Side-chain replacements in a minibinder against a phage tail terminator protein

The target is a phage tail terminator protein from Roseobacteraceae.

Target sequence: MLAEVKARLEAQVPELDGRVGLAAEFTAILKDGRVPSGGVNAYVLPGTTTGVPAQTMGAGLFIQPVRRGVSVATFVQSTDARGQRALGRLDGFLADIQEALCGWAPGDEVGVFELSAERPAPSQRGLMAFVTEFRINDQLRIPT

Starting binder sequence: SRPFNDLMKALKEAVKKHGASKETKERIKELEELHKKYPNSSEVYVQALEAIIQYLQLFEAAQ

Backbone model:
């Protein structure tokens, strides 16, 4: 799921210019004590999964609806020319991210992605960040 | 939750390696207590992510 989301963002949001990482890349910059390079970067991170009460228990199969969360952390450096261009059309840039995922299914999930929330993270030292949260309906299907 | 635990593990390792303010260390403890109370809260998960983002912002002036 997360790799498909990364590929979708790379295909649909040209300002990212292929600078989309997963959790391993996100934790690597943290461990190295460095900021993302290239002026505009996104990271696709696993969010929380929430269970909905199970609806089907008979016939040798447990089925439980779930909502799977995905968070997209976006970093924009205001001191970089690419970052300045994204900030010059910030509403459009953030909308491009939302539109890339909203209404789209990465695979065999039951539903499509929905926007849950978007908010700026506290901005300091010329590095702006935004957290965009998405959820998708899916099912746990477990033979009993 | 595992995503929260993975984020906090990475943050704590970075703090051990690069240092952190007293405020950052207290925030980590606070987030772990909130997660213990509300292990499936998306709000607590996002707060952990924001704490990591704030920590990363401290390195911008050094780049």
């Amino acid at each position: 799921m997360l790799a498909e989301v990364k590929a979708r963002l790379e295909a649909q949001v040209p300002e990212l210019d292929g600078r989309v990482g997963l959790a391993a890349e996100f934790t690597a910059i943290l461990k190295d004590g460095r900021v993302p390079s290239g002026g505009v970067n996104a990271y696709v991170l696993p969010g929380t999964t929430t269970g909905v009460p199970a609806q089907t228990m008979g016939a040798g199969l447990f089925i439980q609806p779930v909502r799977r969360g995905v968070s997209v952390a976006t970093f924009v450096q205001s001191t970089d020319a690419r970052g300045q261009r994204a900030l010059g059309r910030l509403d459009g840039f953030l909308a491009d991210i939302q539109e890339a995922l909203c209404g789209w299914a990465p695979g065999d999930e039951v539903g499509v992605f929905e926007l849950s929330a978007e908010r700026p993270a506290p901005s300091q030292r010329g590095l702006m960040a935004f957290v965009t949260e998405f959820r998708i309906n899916d099912q746990l299907r477990i033979p009993t | 939750s595992r995503p929260f635990n993975d984020l906090m593990k990475a943050l704590k390792e970075a703090v051990k390696k690069h240092g952190a303010s007293k405020e950052t260390k207290e925030r980590i403890k606070e987030l772990e207590e909130l997660h213990k109370k509300y292990p499936n809260s998306s709000e607590v998960y996002v707060q952990a992510l924001e704490a990591i983002i704030q920590y990363l912002q401290l390195f911008e002036a050094a780049q």

All structures and effects described here come from a computed assessment of the predicted interface, not from measurement.

The first mutant, F59L in binder helix 3, is predicted to improve binding. Leucine lies against target G33, as phenylalanine did, while binder H18 gains a hydrogen bond to the backbone of target L30 and binder E60 reaches target G126. The smaller side chain may let its neighbors settle closer. This mutant becomes the parent.

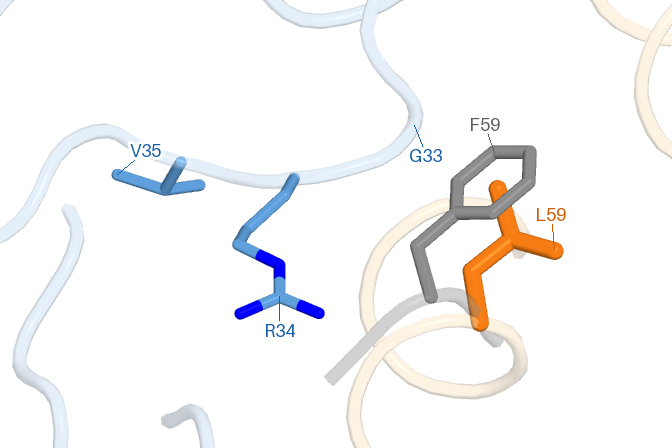
F59L beside target G33, R34 and V35, with the old side chain gray, the new one orange and target residues blue. Throughout, dashed lines are the polar contacts of just the one model drawn; the text follows the consensus of the predictions, so the two can differ.

With H18I+Q57D, computed binding goes down. In helix 1, isoleucine cannot form the histidine's hydrogen bonds to the backbone of target L30, K31 and G33. In helix 3, the shorter aspartate trades bonds to the backbone of target P122 and L127 for one to Q124. Either loss could be responsible, and the parent is kept.

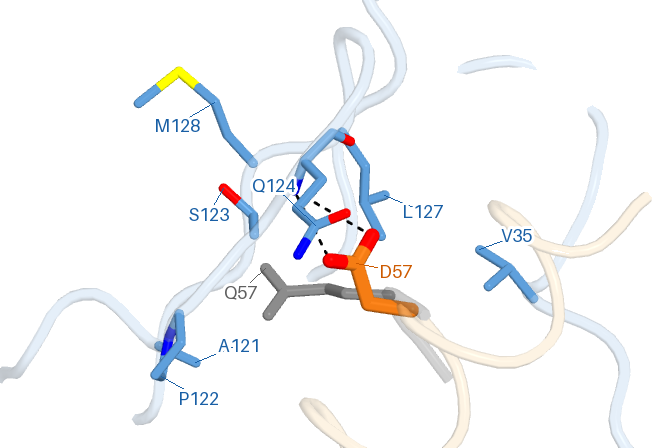
Q57D among target P122, S123, Q124 and L127.

E50S+I52A, in helix 3, is strongly disfavored by the calculation. Serine gives up the salt bridge between binder E50 and target R119, and alanine reaches only target F26, where isoleucine also covered L30. The binder shifts on the target, perhaps because a charged anchor and a hydrophobic one are weakened together.

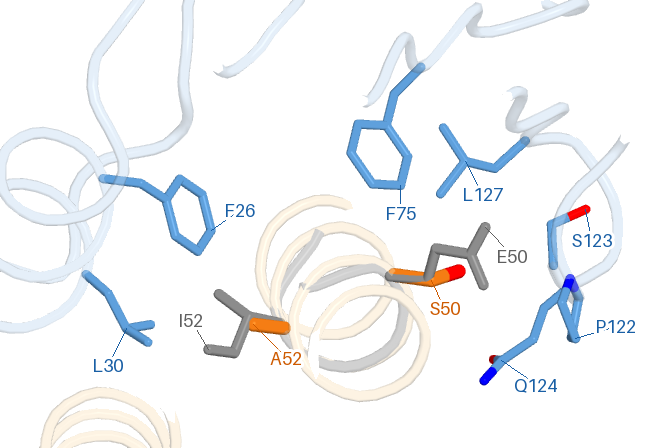
E50S+I52A with target F26, L30, F75 and P122, the old binder laid onto the new pose.

I52L alone is predicted to impair binding severely. Leucine still meets target F26 and L30, but contacts rearrange elsewhere: binder Y45 no longer rests on target P46, and binder E60 leaves target G126 and L127. The local contacts do not explain so large an effect, although isoleucine's β-branched shape may seat the helix better.

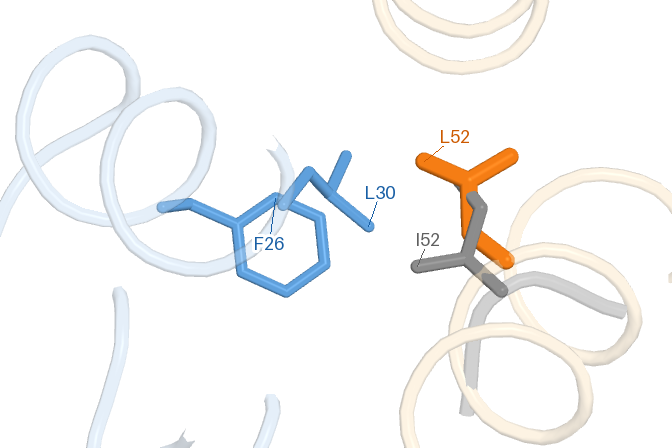
I52L against target F26 and L30.

Q57F+L58A is predicted to boost binding. The glutamine's hydrogen bonds to the backbone of target P122 and L127 give way to a ring nestled among target V35, F75, Q124, L127, M128 and A129, and the F57 backbone bonds to target Q124. Binder position 58 has no lasting contact before or after, so filling this largely nonpolar pocket is the likelier cause, though it is not tested separately. Both replacements enter the parent.

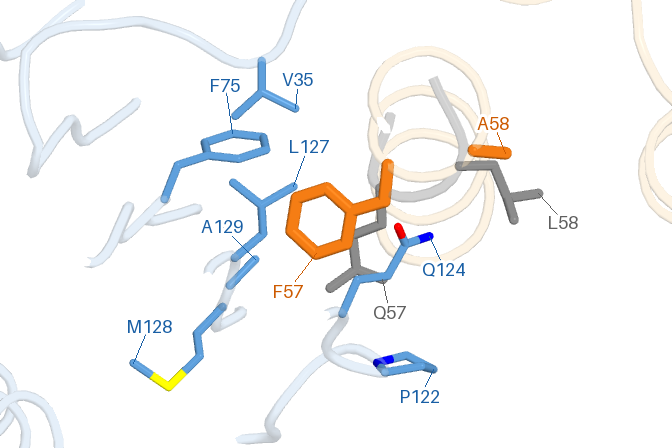
Q57F+L58A with target V35, F75, Q124, L127, M128 and A129.

The modelled interaction gets much weaker with A10I+E50D. Isoleucine in helix 1 keeps the contact with target T27 and adds L30, but binder P3, L7 and L11 lose their contacts. Aspartate retains the charge at position 50 yet loses the salt bridge to target R119, suggesting that the length of glutamate matters.

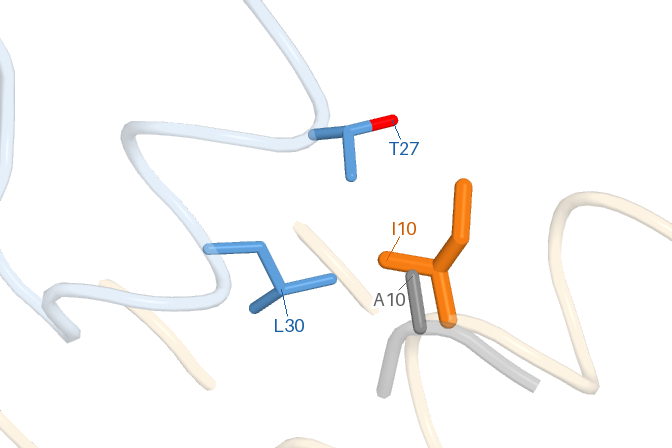
A10I next to target T27 and L30.

A61T, near the binder's C terminus, leaves computed binding about the same. Threonine touches target Q124 more fully than alanine does, but the backbone hydrogen bond from binder F57 to that residue disappears. The two changes may cancel, and the parent retains alanine.

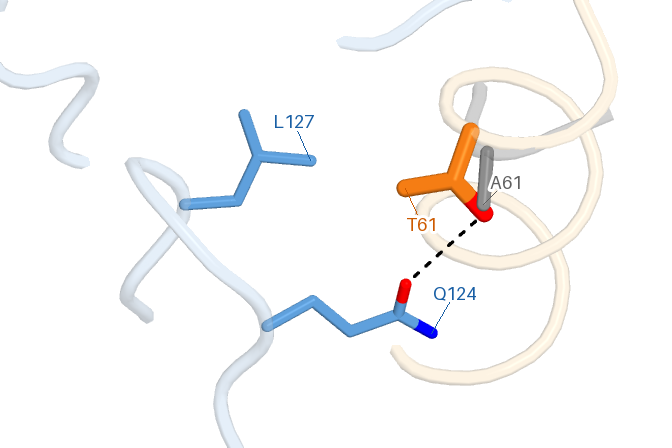
A61T near target Q124 and L127.

A10L+K17N is predicted to diminish binding. Leucine stays on target T27, while asparagine loses the lysine's marginal contact with target K31. Binder P3, L7 and L11 again disengage, as in the mutant containing A10I, so bulk at position 10 may push helix 1 away.

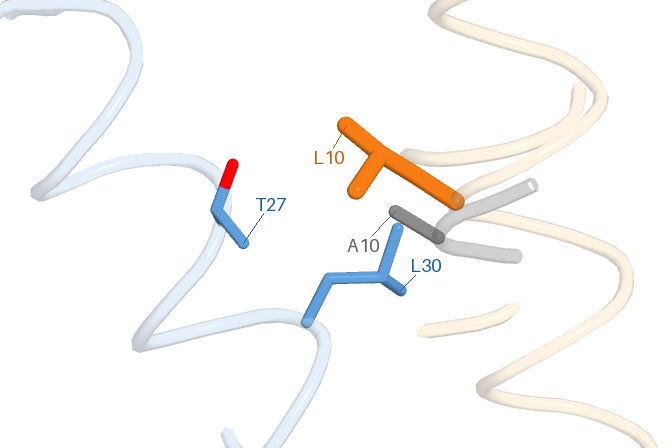
A10L next to target T27 and L30.

Computed binding falls sharply for E50R+Y55N. Arginine puts a positive charge where glutamate paired with target R119, and it bonds to the backbone of target P120 instead. The small, polar asparagine loses the tyrosine's contact with target L30, from which binder L56 also withdraws. Both charge pairing and nonpolar burial appear to suffer.

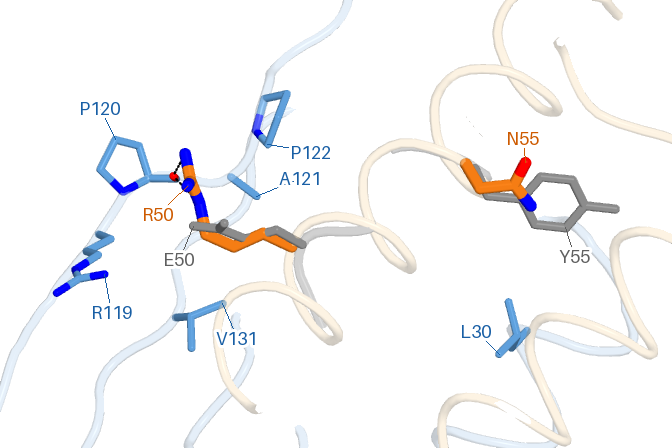
E50R+Y55N with target L30, R119 and P120.

The helix 1 mutant L7V+L11F makes no appreciable difference to predicted binding and is not carried forward. The leucines rested on target F26 and L30, respectively, whereas both new residues only graze L30. These particular contacts seem to contribute little.

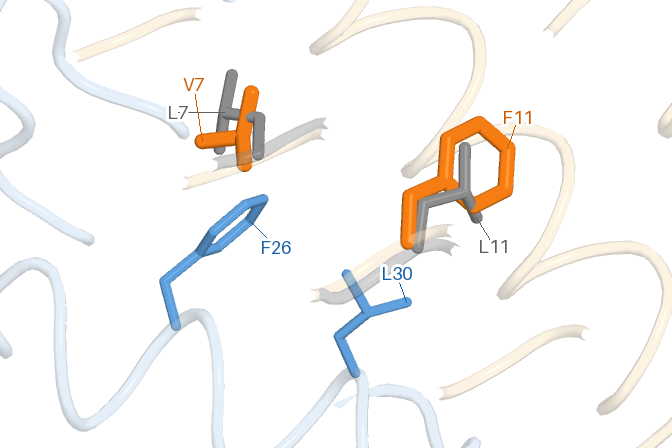
L7V+L11F facing target F26 and L30.

The calculation heavily disfavors A14Q+I53A. No reliable placement of the binder emerges, so any explanation rests on the parent, where A14 sits against target L30 and I53 covers target F75, A121 and A129. Glutamine may crowd the first site, and alanine may leave a hydrophobic cavity at the second.

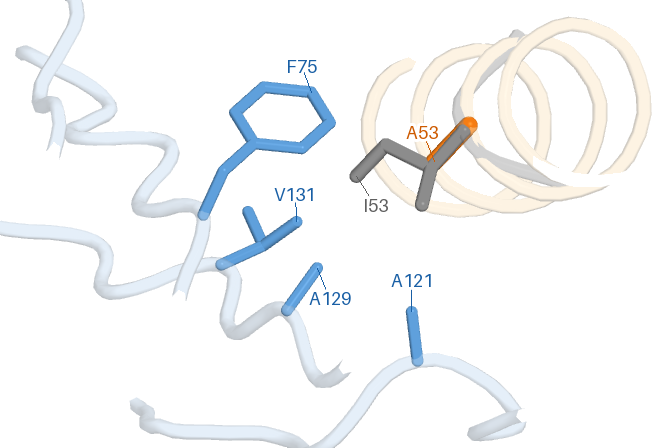
I53A with target F75, A121, A129 and V131, the mutant laid onto the parent's pose.

E50W+L59F greatly weakens the modelled interaction. Tryptophan spreads over target R119, P120, A121, A129, F130 and V131 but cannot form the salt bridge, and binder V46, I53 and Q54 lose contacts. Position 59 stays on target G33 while reverting to the less favored phenylalanine. The broad aromatic surface apparently does not compensate.

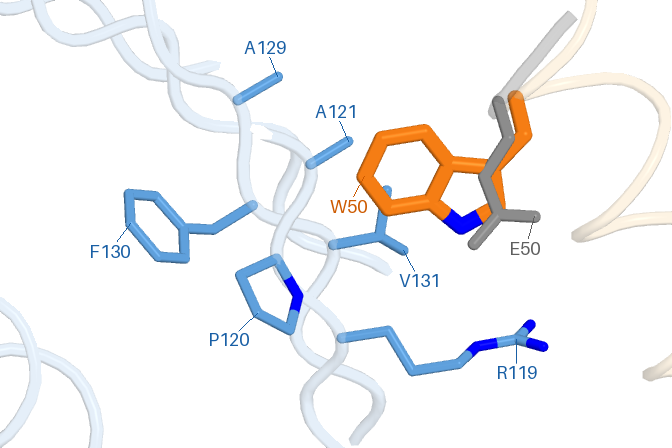
E50W among target R119, P120, A121, A129, F130 and V131.

With Y45M+L49I, in helix 3, computed binding goes up. Methionine only brushes target P46, G47 and T48, giving up the tyrosine's hydrogen bond to the P46 backbone. Isoleucine keeps the nonpolar strand residues L45 and V131 of the target but leaves F26. These reduced contacts do not account for the gain, and neither replacement can be credited alone. The pair joins the parent.

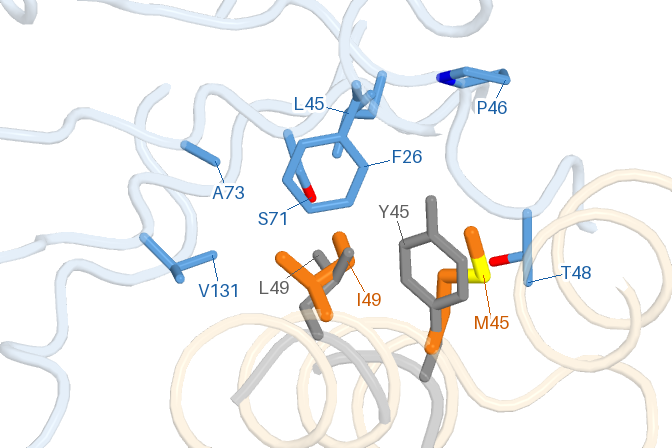
Y45M+L49I with target F26, L45, P46, T48 and V131.

A61L is essentially neutral in the calculation and is not retained. Leucine reaches target Q124 and L127, where alanine scarcely met Q124. As with threonine, binder F57 loses its backbone hydrogen bond to target Q124, which may offset the added contact.

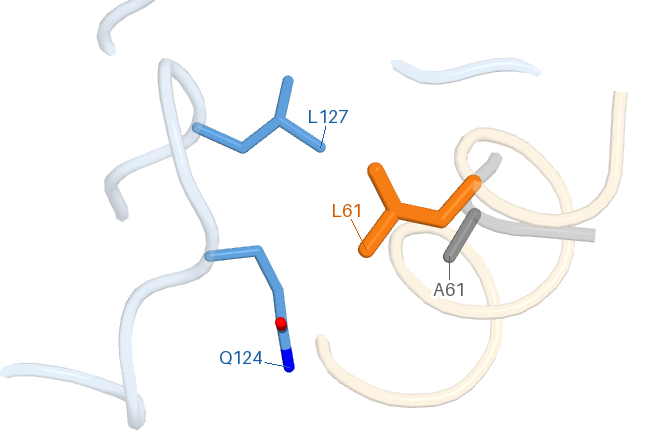
A61L near target Q124 and L127.

Predicted binding holds steady with E60Q, and the parent keeps glutamate. Both side chains lie against target V35 and L127, which suggests that their similar shape matters more here than charge.

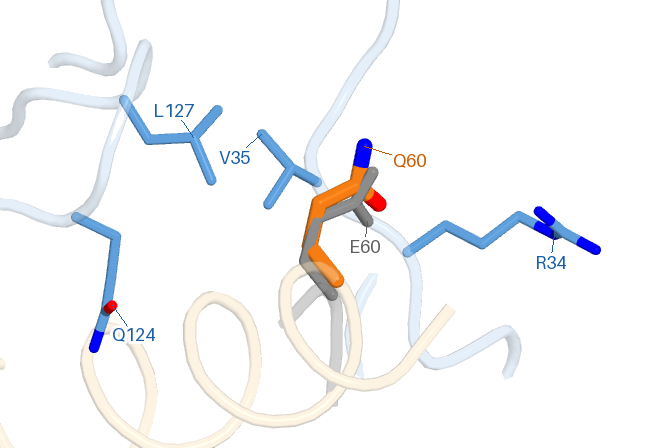
E60Q among target R34, V35, Q124 and L127.

V46E+Q47W has little effect on the modelled interaction and is not adopted. Valine touched target V131 and E133, whereas glutamate sits beside the like-charged E133, and position 47 stays at the fringe of target R119. Binder S42 loses its hydrogen bond to target R135, and binder E43 its salt bridge to target R119. The contacts do not explain why this is tolerated.

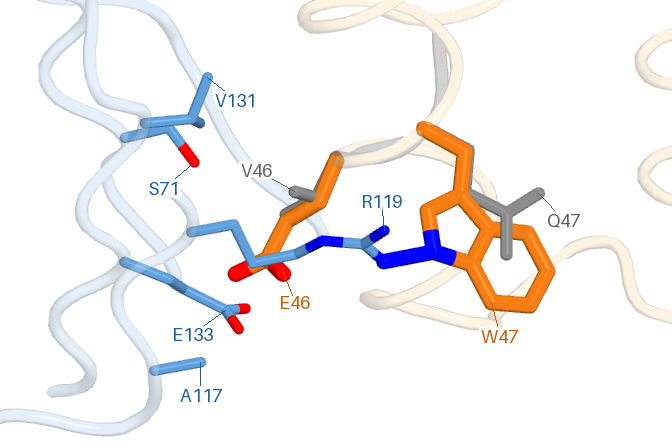
V46E+Q47W with target R119, V131 and E133.

H18F+L59F is predicted to impair binding greatly. F18 lies along target K31, D32 and G33 but lacks the ring nitrogen that lets histidine bond to the K31 backbone, and F59 remains on target G33. The lost hydrogen bond plausibly adds to the cost of reversing F59L, though their shares are unresolved.

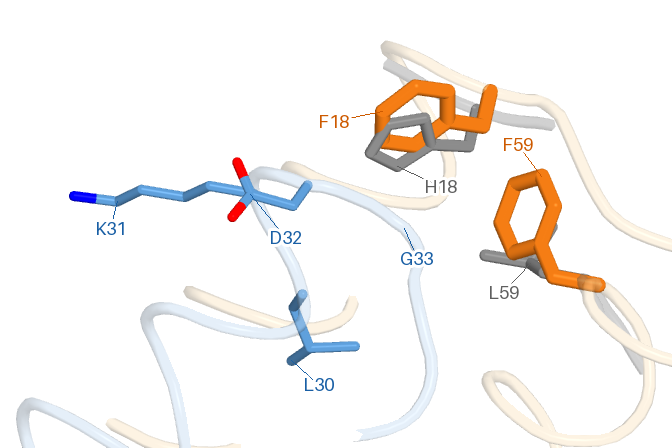
H18F+L59F beside target L30, K31, D32 and G33.

The best design overall is Y45M+L49I+Q57F+L58A+L59's original replacement, F59L. It has a confidently modelled interface and is predicted to bind far better than the starting binder.

Final sequence: SRPFNDLMKALKEAVKKHGASKETKERIKELEELHKKYPNSSEVMVQAIEAIIQYLFALEAAQ

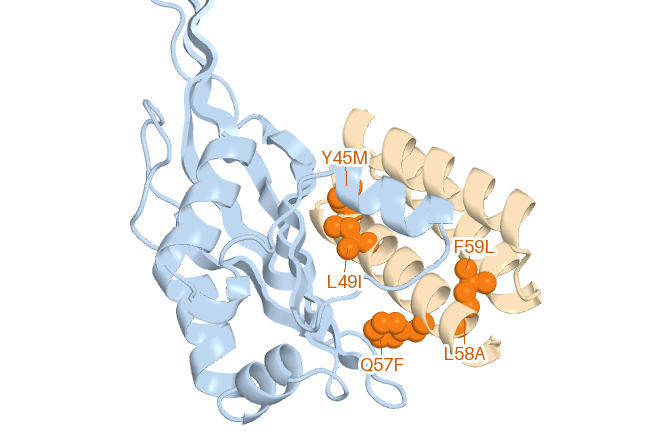
The final complex, with the target pale blue, the binder pale orange and side chains that differ from the start as orange spheres.

For this target, the predictions favor a nonpolar face on binder helix 3: I52 on target F26 and L30, I53 on target F75, A121 and A129, Y55 and L56 on target L30, and an aromatic F57 in the pocket around target V35, F75 and L127. Single replacements support isoleucine over leucine at binder position 52 and leucine over phenylalanine at 59, while F57 with A58, and M45 with I49, are favored as pairs. Two polar binder residues appear worth keeping, although the evidence comes from double mutants: E50, with the charge and reach to pair with target R119, and H18, which bonds to the backbone of target K31. The calculation disfavors mutants that remove these, enlarge binder A10 or A14, or truncate I52 or I53. Binder positions 7, 11, 46, 47, 60 and 61 accept the replacements tried, with no predicted gain.